Designing a nanobody against ribonuclease VapC

The target is ribonuclease VapC from Verrucomicrobiota: MPASPVLADSSYYIRLLRQGQDPLRALAAAAATRDLAVCGVIRCEVGRALRPERVRQRFHAAWDVMINVPTDNRLWQDAEQTLWELDRSGITIPLTDAVIGCCARRIGAVVLTYDHHFSHIPGIRATEELL

The starting nanobody, numbered sequentially along its chain: QVQLQESGGGTVQPGGSLKLSCSAAPEVLKTYKLFGWFRQAPGQEREFVAGIIWAVDITYYADSVKGRFTISRDNAMNAVYLQMNSVKAEDTAVYYCAAGRRLRFFRSAGGADYWGQGTQVTVSS

Computed backbone of the complex, before any changes:
């Protein structure tokens, strides 16, 4: 079976950047065996914090060649349903995490993240380590 | 009009070196984000050799060529290069320059959207 795609959450990018590490090079190692994915929420959350234009352009170029999961109307409906169901179970997660989780679920991706909220989202897998 | 043009192929002895070049029109470099080399030996499928994300300094190599081959780019010349060192008989193949838009380019020919015509590399005594 082919390996699942990897969708790195904003927390993965931000943690590595704060540690002085390059998340794009870390993710490139996984590209040898699996697809990488990104979505608009992640591009916004990470991109807004990037200061030098050369750095912004570098991230844009890397994201442009990944699977860009669209946040179309059906994905928004999926996110709304997911949030509603979790709320009925007494579990509150941020909207942005629900959207990211739904993007990962749509393509069968593993979420690479340091944010434990993803463990609550049905039908996805989350991990802190690249395989 | 030719959009990707390979050059530099030829015969080389085992352990030797050879440099391949691929020229592209500027609009091709703006349209596609990934560039690299694939190769095909007789009776085999095309296999990925080395690739680069043009706008950033991120490269990837097939395991069979790591440490021996180096991919690079030259913005002024609109060119992608493959420096082949310590060549082996199994490196004998037609080498194709290719362009693509998605990271599966680094894993399979299915990730390439456009191909050059190919240049023969023959490793022989």
């Amino acid at each position: 079976m082919p390996a699942s795609p990897v969708l790195a959450d904003s927390s993965y990018y931000i943690r590595l950047l704060r540690q002085g590490q390059d998340p794009l090079r870390a993710l490139a190692a996984a590209a040898a065996t699996r697809d990488l994915a990104v979505c608009g929420v992640i591009r916004c959350e990470v991109g807004r914090a990037l200061r030098p234009e050369r750095v912004r352009q570098r991230f844009h170029a890397a994201w442009d060649v990944m699977i860009n999961v669209p946040t179309d109307n059906r994905l928004w409906q999926d996110a709304e349903q997911t949030l509603w169901e979790l709320d009925r179970s007494g579990i509150t997660i941020p909207l942005t995490d629900a959207v990211i989780g739904c993007c990962a679920r749509r393509i069968g991706a593993v979420v690479l993240t340091y944010d434990h909220h993803f463990s609550h989202i049905p039908g996805i897998r989350a991990t802190e380590e690249l395989l | 009009q030719v959009q990707l043009q390979e050059s530099g192929g030829g015969t080389v002895q085992p352990g030797g070196s050879l440099k391949l070049s691929c020229s592209a029109a500027p609009e091709v470099l703006k349209t596609y984000k990934l560039f690299g080399w694939f190769r095909q030996a007789p009776g085999q499928e095309r296999e990925f050799v080395a690739g680069i994300i043009w706008a950033v300094d991120i490269t990837y190599y097939a395991d069979s060529v790591k440490g021996r081959f180096t991919i690079s780019r030259d913005n002024a010349m609109n060119a992608v290069y493959l420096q082949m060192n310590s060549v082996k008989a199994e490196d004998t193949a037609v080498y194709y320059c290719a362009a693509g838009r998605r990271l599966r380019f680094f894993r399979s020919a299915g990730g390439a959207d456009y191909w050059g015509q190919g240049t023969q590399v023959t490793v022989s005594s």

Every structure and outcome here is a prediction, and nothing has been measured.

Round 1. Problem: Val56, in the binder's CDR2 loop, rests against target Arg58. What does Val56→Gln do? Solution: It ranks worse, and no reliable binding pose emerges. A longer, polar side chain may fit poorly here. The starting design remains the current lead.

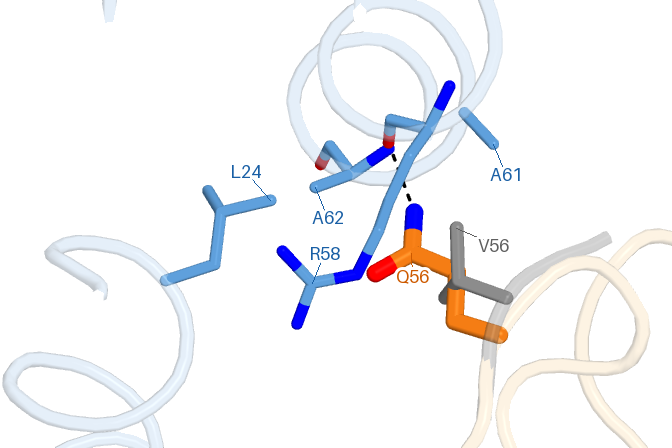
Val56→Gln near target Leu24 and Arg58, with the old side chain gray, the new one orange and target residues blue. In every panel, a dashed line is a polar contact in that particular model; the text follows the consensus of the predictions, so the two can differ.

Round 2. Problem: Binder Val56 meets target Arg58, Tyr60 in CDR2 meets target Ala32, and Arg102 in CDR3 grazes target Val65. How do Val56→Pro, Tyr60→Lys and Arg102→Met fare together? Solution: They are predicted to diminish binding. The pose is uncertain, and no single substitution can be blamed.

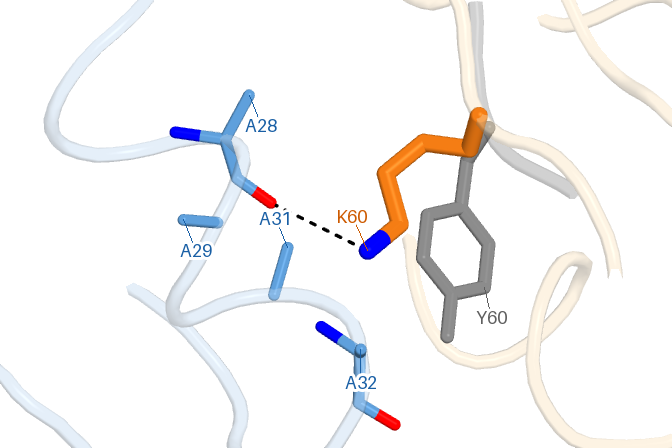
Tyr60→Lys near target Ala28, Ala31 and Ala32.

Round 3. Problem: Ala55 in CDR2 only brushes target Ala61. Does adding a hydroxyl through Ala55→Ser matter? Solution: The design ranks about the same and is set aside. Binder Asp57 gains a salt bridge to target Arg58, but serine itself stays peripheral, which may explain the indifference.

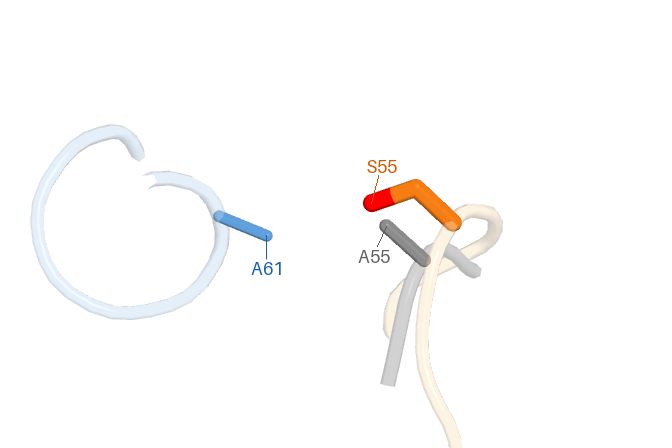
Ala55→Ser beside target Ala61.

Round 4. Problem: Leu103 in CDR3 contacts target Ala31, Leu36 and Val65, sharing a backbone hydrogen bond with the last. What follows from Leu103→Trp? Solution: Predicted binding hardly changes, so leucine stays. Tryptophan keeps that bond and trades target Ala31 for Ala28 and Met66, while binder Arg107 loses its hydrogen bond to target Ala31. Gains and losses plausibly cancel.

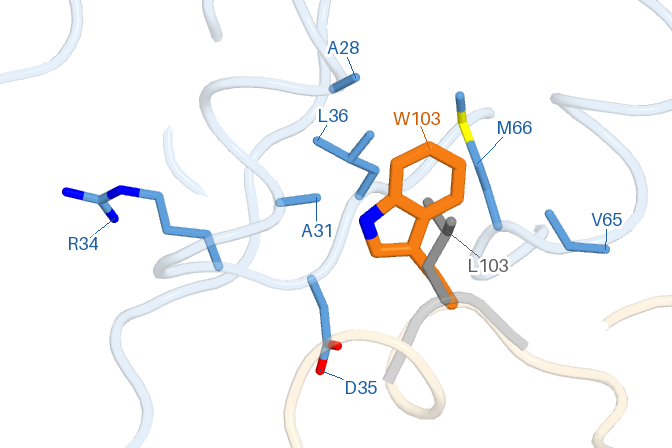
Leu103→Trp among target Ala28, Leu36, Val65 and Met66.

Round 5. Problem: Arg107 in CDR3 lies along target Ala32, Thr33 and Arg34, hydrogen-bonds to the target backbone at Ala31 and Arg34, and forms a salt bridge with target Asp35. What about Arg107→Asp? Solution: This is expected to be a far weaker binder. No dependable pose is found, probably because aspartate is too short for those contacts and repels target Asp35.

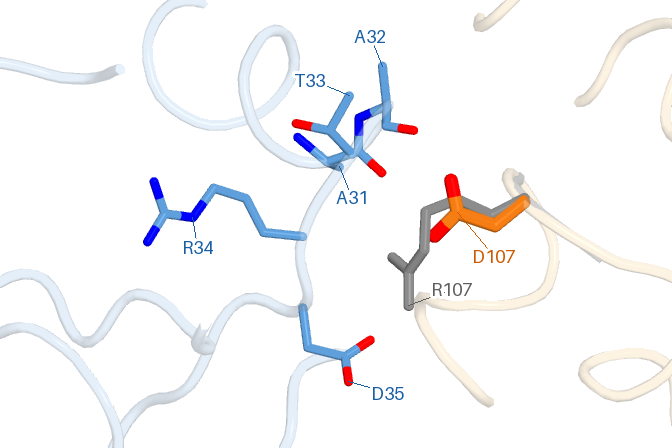
Arg107→Asp, overlaid on the current lead's pose, near target Ala31 through Asp35.

Round 6. Problem: Leu34 in CDR1 touches target Val65, Ile58 in CDR2 touches target Leu24, and Arg101 in CDR3 skims target Asp64 and Val65. What comes of Leu34→Ile, Ile58→Asn and Arg101→Glu? Solution: The ranking is essentially level, and none is kept. Binder Ile34 and Glu101 retain the old contacts. Binder Asn58 merely grazes target Arg58, a loss perhaps offset by binder Val56 reaching target Ala61.

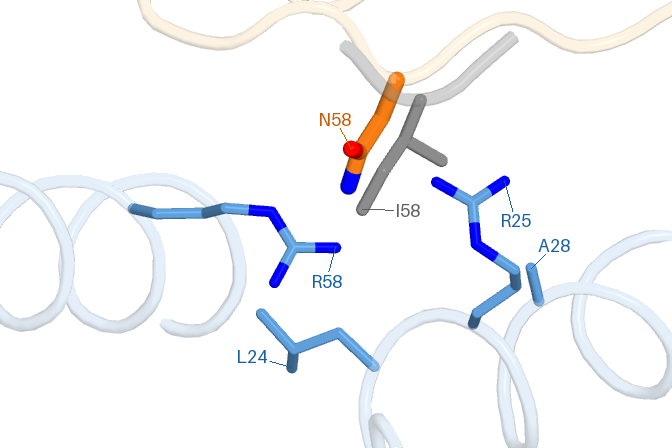
Ile58→Asn near target Leu24 and Arg58.

Round 7. Problem: Three binder residues make only glancing contacts: Ile53 in CDR2 with target Ala61 and Val65, Ala55 with target Ala61, and Arg101 with target Asp64 and Val65. What do Ile53→Trp, Ala55→Ser and Arg101→Pro do? Solution: They are predicted to boost binding, and this becomes the current lead. Trp53 settles against target Ala28, Leu36, Ala62 and Val65, Ser55 makes a backbone hydrogen bond with target Arg58, and Pro101 stays marginal. Binder Val56 shifts to target Leu24, and binder Ile58 to target Arg25 and Ala28. The large ring covering a nonpolar patch is the likeliest cause, though this round does not isolate it.

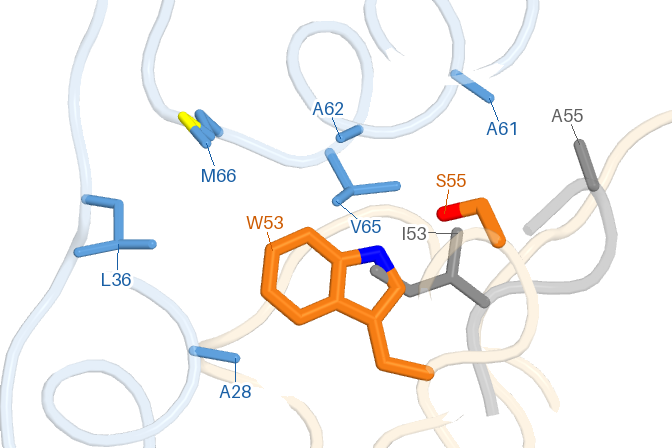
Ile53→Trp and Ala55→Ser near target Ala28, Leu36, Ala61, Ala62 and Val65.

Round 8. Problem: Lys33 in CDR1 leans on target Ala61 and Val65, while Gly110 in CDR3 has no lasting target contact. How do Lys33→Arg and Gly110→Glu compare? Solution: The pair ranks better and is carried forward. Arg33 touches the same residues, Glu110 still has no steady partner, and binder Asp57 loses its backbone hydrogen bond with target Arg25. These contacts do not explain the gain.

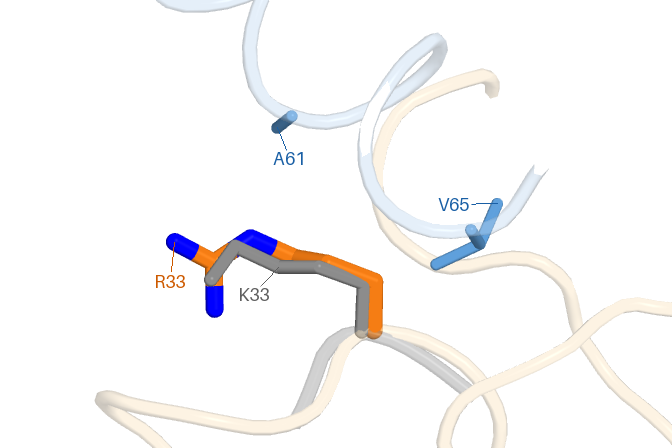
Lys33→Arg beside target Ala61 and Val65.

Round 9. Problem: Binder Ser55 bonds with target Arg58 and touches target Ala61, while binder Arg107 engages target Ala31 through Asp35. What happens with Ser55→Glu and Arg107→His? Solution: The variant is predicted to bind far worse. Glu55 keeps only target Ala61, His107 keeps only target Thr33, and binder Trp53 leaves target Leu36. Losing the salt bridge and hydrogen bonds probably outweighs binder Asp57 regaining its bond with target Arg25.

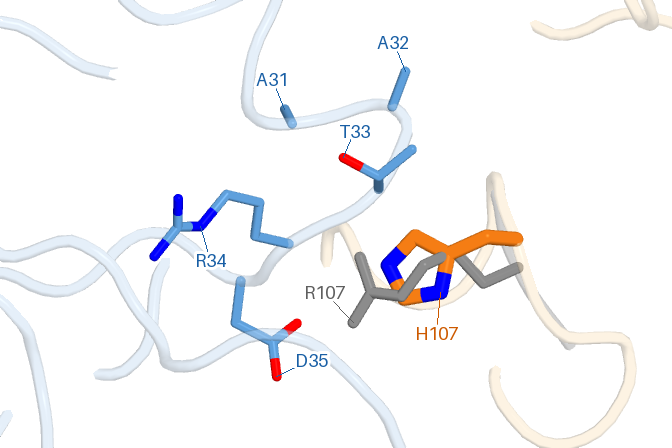
Arg107→His near target Thr33, Arg34 and Asp35.

Round 10. Problem: Binder Trp53 covers target Ala28, Leu36, Ala62 and Val65. What is the effect of Trp53→Phe? Solution: It is predicted to destabilize the complex greatly. Phenylalanine touches target Ala61, Ala62 and Val65 but misses Ala28 and Leu36. Neighbouring contacts rearrange, and binder Ser55 loses its hydrogen bond. The smaller ring apparently cannot span the patch.

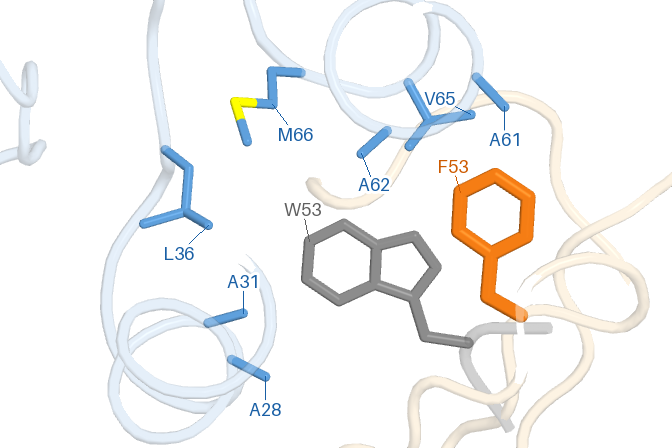
Trp53→Phe among target Ala28, Leu36, Ala62 and Val65.

Round 11. Problem: Binder Arg33 lies against target Ala61 and Val65. How does Arg33→Phe fare? Solution: It ranks worse. Phenylalanine retains target Ala61 but loses Val65, although binder Tyr60 gains target Ala28. A flexible, positively charged chain may suit this spot better than a rigid ring.

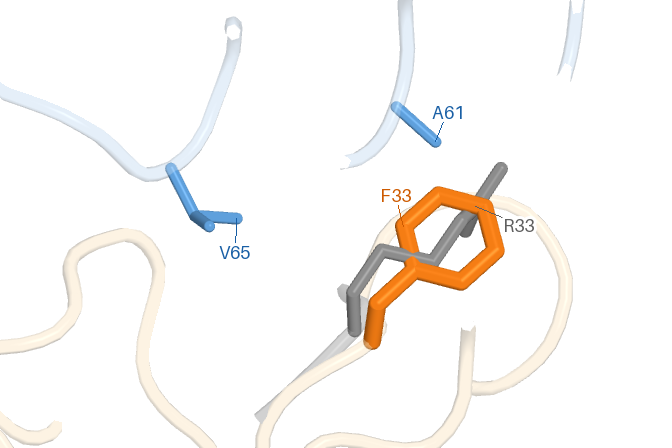
Arg33→Phe beside target Ala61 and Val65.

Round 12. Problem: Binder Ile58 now contacts target Arg25 and Ala28. What does Ile58→Asn do alone? Solution: The design is expected to be a stronger binder and becomes the current lead. Asn58 keeps target Ala28, binder Tyr60 joins it there, and binder Asp57 recovers its backbone bond with target Arg25. Asparagine may let the loop settle more favorably. The same substitution brings no net gain in round 6, so its surroundings probably matter.

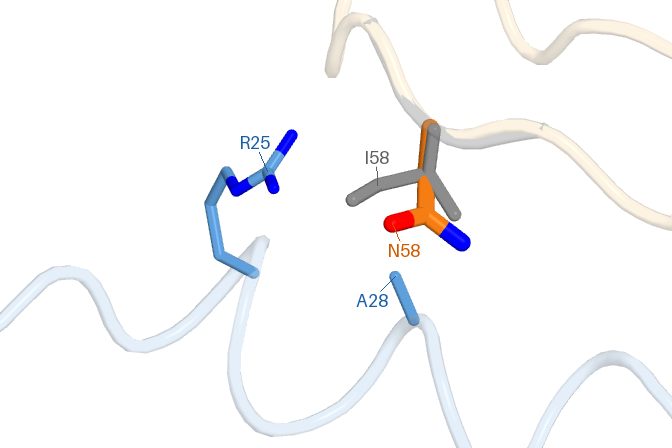
Ile58→Asn beside target Arg25 and Ala28.

Round 13. Problem: Binder Tyr60 lies across target Ala28, Ala31 and Ala32 and hydrogen-bonds to the backbone of the first. What does Tyr60→Phe change? Solution: Predicted binding is much the same, and tyrosine stays. Phenylalanine loses the bond but touches all three alanines, suggesting that the ring does most of the work.

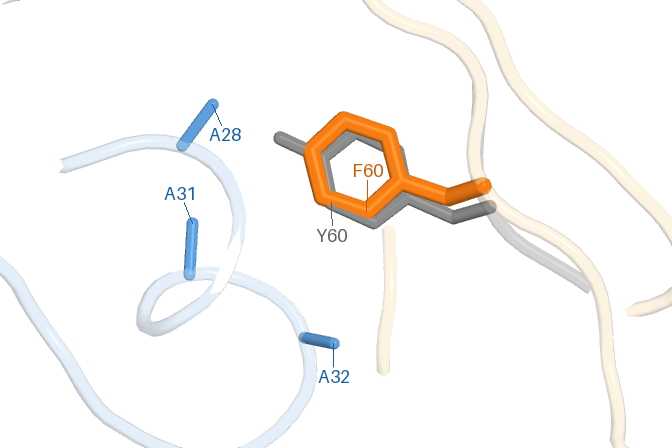
Tyr60→Phe near target Ala28, Ala31 and Ala32.

Round 14. Problem: Binder Leu34 touches target Val65, Phe106 in CDR3 brushes target Ala31, and binder Arg107 engages target Ala31 through Asp35. What results from Leu34→Gln, Phe106→Val and Arg107→His? Solution: The trio ranks far worse, with no trustworthy pose. His107 is a suspect, given round 9, but neither round tests it alone.

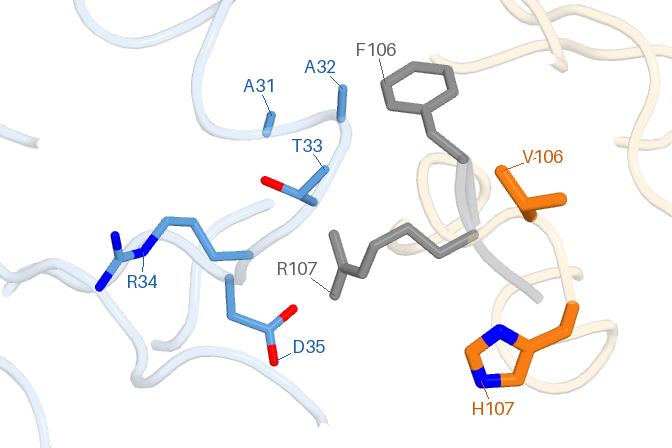
Arg107→His and Phe106→Val, overlaid on the current lead's pose, near target Ala31 through Asp35.

Round 15. Problem: Binder Leu34 and Arg102 both touch target Val65. Arg102 also bonds to the backbone of target Asp64, and binder Ser55 bonds with target Arg58. What about Leu34→Arg, Ser55→Pro and Arg102→Trp? Solution: Together they are predicted to diminish binding sharply. The pose is unresolved, so a charge beside target Val65, a constrained CDR2 backbone and added bulk all remain possible causes.

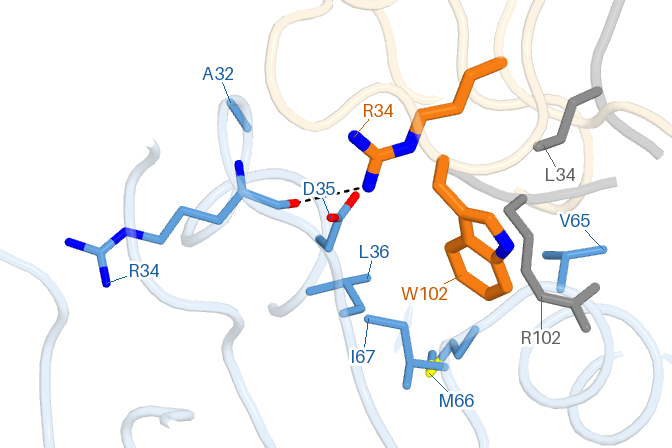
Arg102→Trp and Leu34→Arg near target Leu36, Val65 and Met66.

Round 16. Problem: Binder Val56 now sits against target Leu24 and Arg25, with a backbone hydrogen bond to the latter. How does Val56→Glu do? Solution: A much weaker binder is expected, and it cannot be placed with confidence. Despite the nearby arginine, this position seems to prefer a compact, nonpolar side chain, consistent with round 1.

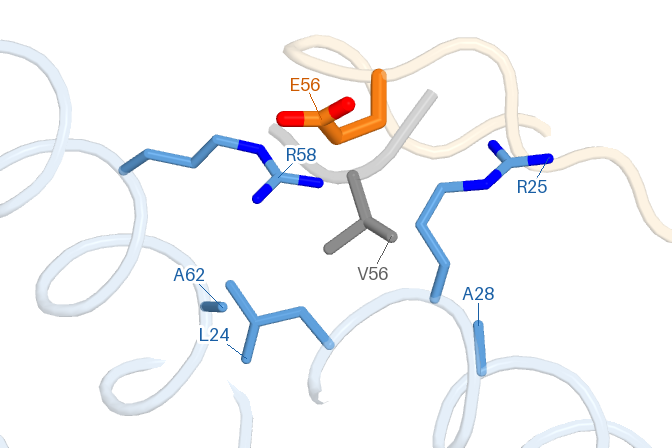
Val56→Glu, overlaid on the current lead's pose, near target Leu24, Arg25 and Arg58.

Round 17. Problem: Binder Arg107 pairs with target Asp35 and bonds to the target backbone at Ala31 and Arg34. What does Arg107→Lys do? Solution: It is predicted to bind worse. Lysine keeps the salt bridge, the bond to target Arg34 and contact with target Thr33, but loses the bond to target Ala31 and some packing. Arginine's branched guanidinium group apparently supplies more than charge.

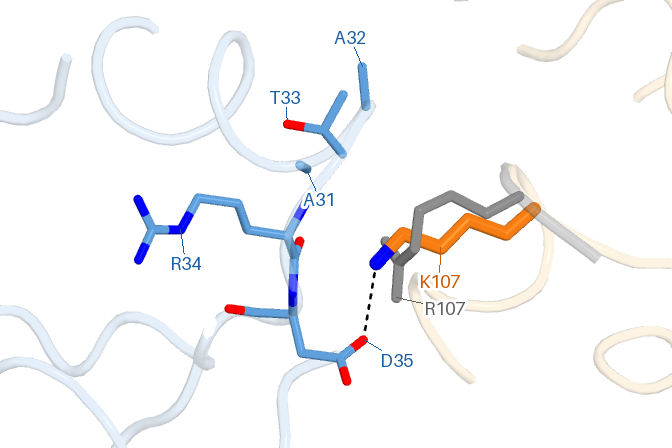
Arg107→Lys near target Ala31, Arg34 and Asp35.

The best design is the one from round 12, carrying Lys33→Arg, Ile53→Trp, Ala55→Ser, Ile58→Asn, Arg101→Pro and Gly110→Glu. It ranks far better than the start, and its interface is predicted with confidence.

Its sequence: QVQLQESGGGTVQPGGSLKLSCSAAPEVLKTYRLFGWFRQAPGQEREFVAGIWWSVDNTYYADSVKGRFTISRDNAMNAVYLQMNSVKAEDTAVYYCAAGPRLRFFRSAEGADYWGQGTQVTVSS

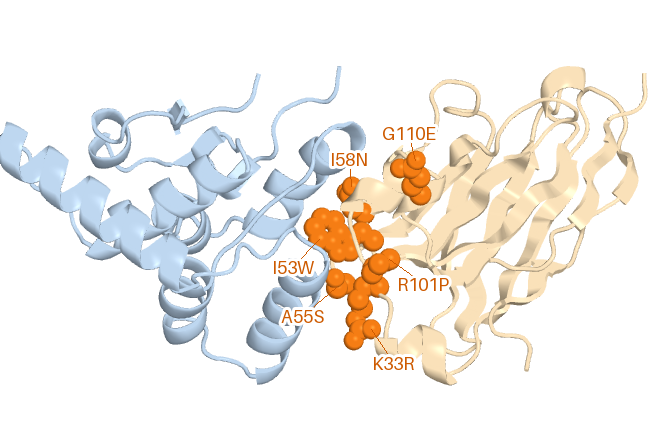
The final complex, with the target pale blue, the binder pale orange and side chains that differ from the start as orange spheres.

What does this target want from a binder? The predictions favor two anchors: tryptophan at binder position 53, spanning target Ala28, Leu36, Ala62 and Val65, and arginine at binder position 107, pairing with target Asp35 and the nearby backbone. Elsewhere on the binder they favor compact valine at 56, asparagine at 58 in the final setting, an aromatic ring at 60 and a flexible, positive side chain at 33. Binder Leu34 and Leu103 cover target Val65, and the nonpolar replacements tried there are tolerated. The predictions argue against shrinking the binder's ring at 53, placing glutamine or glutamate at 56, putting phenylalanine at 33, or replacing Arg107, even with lysine.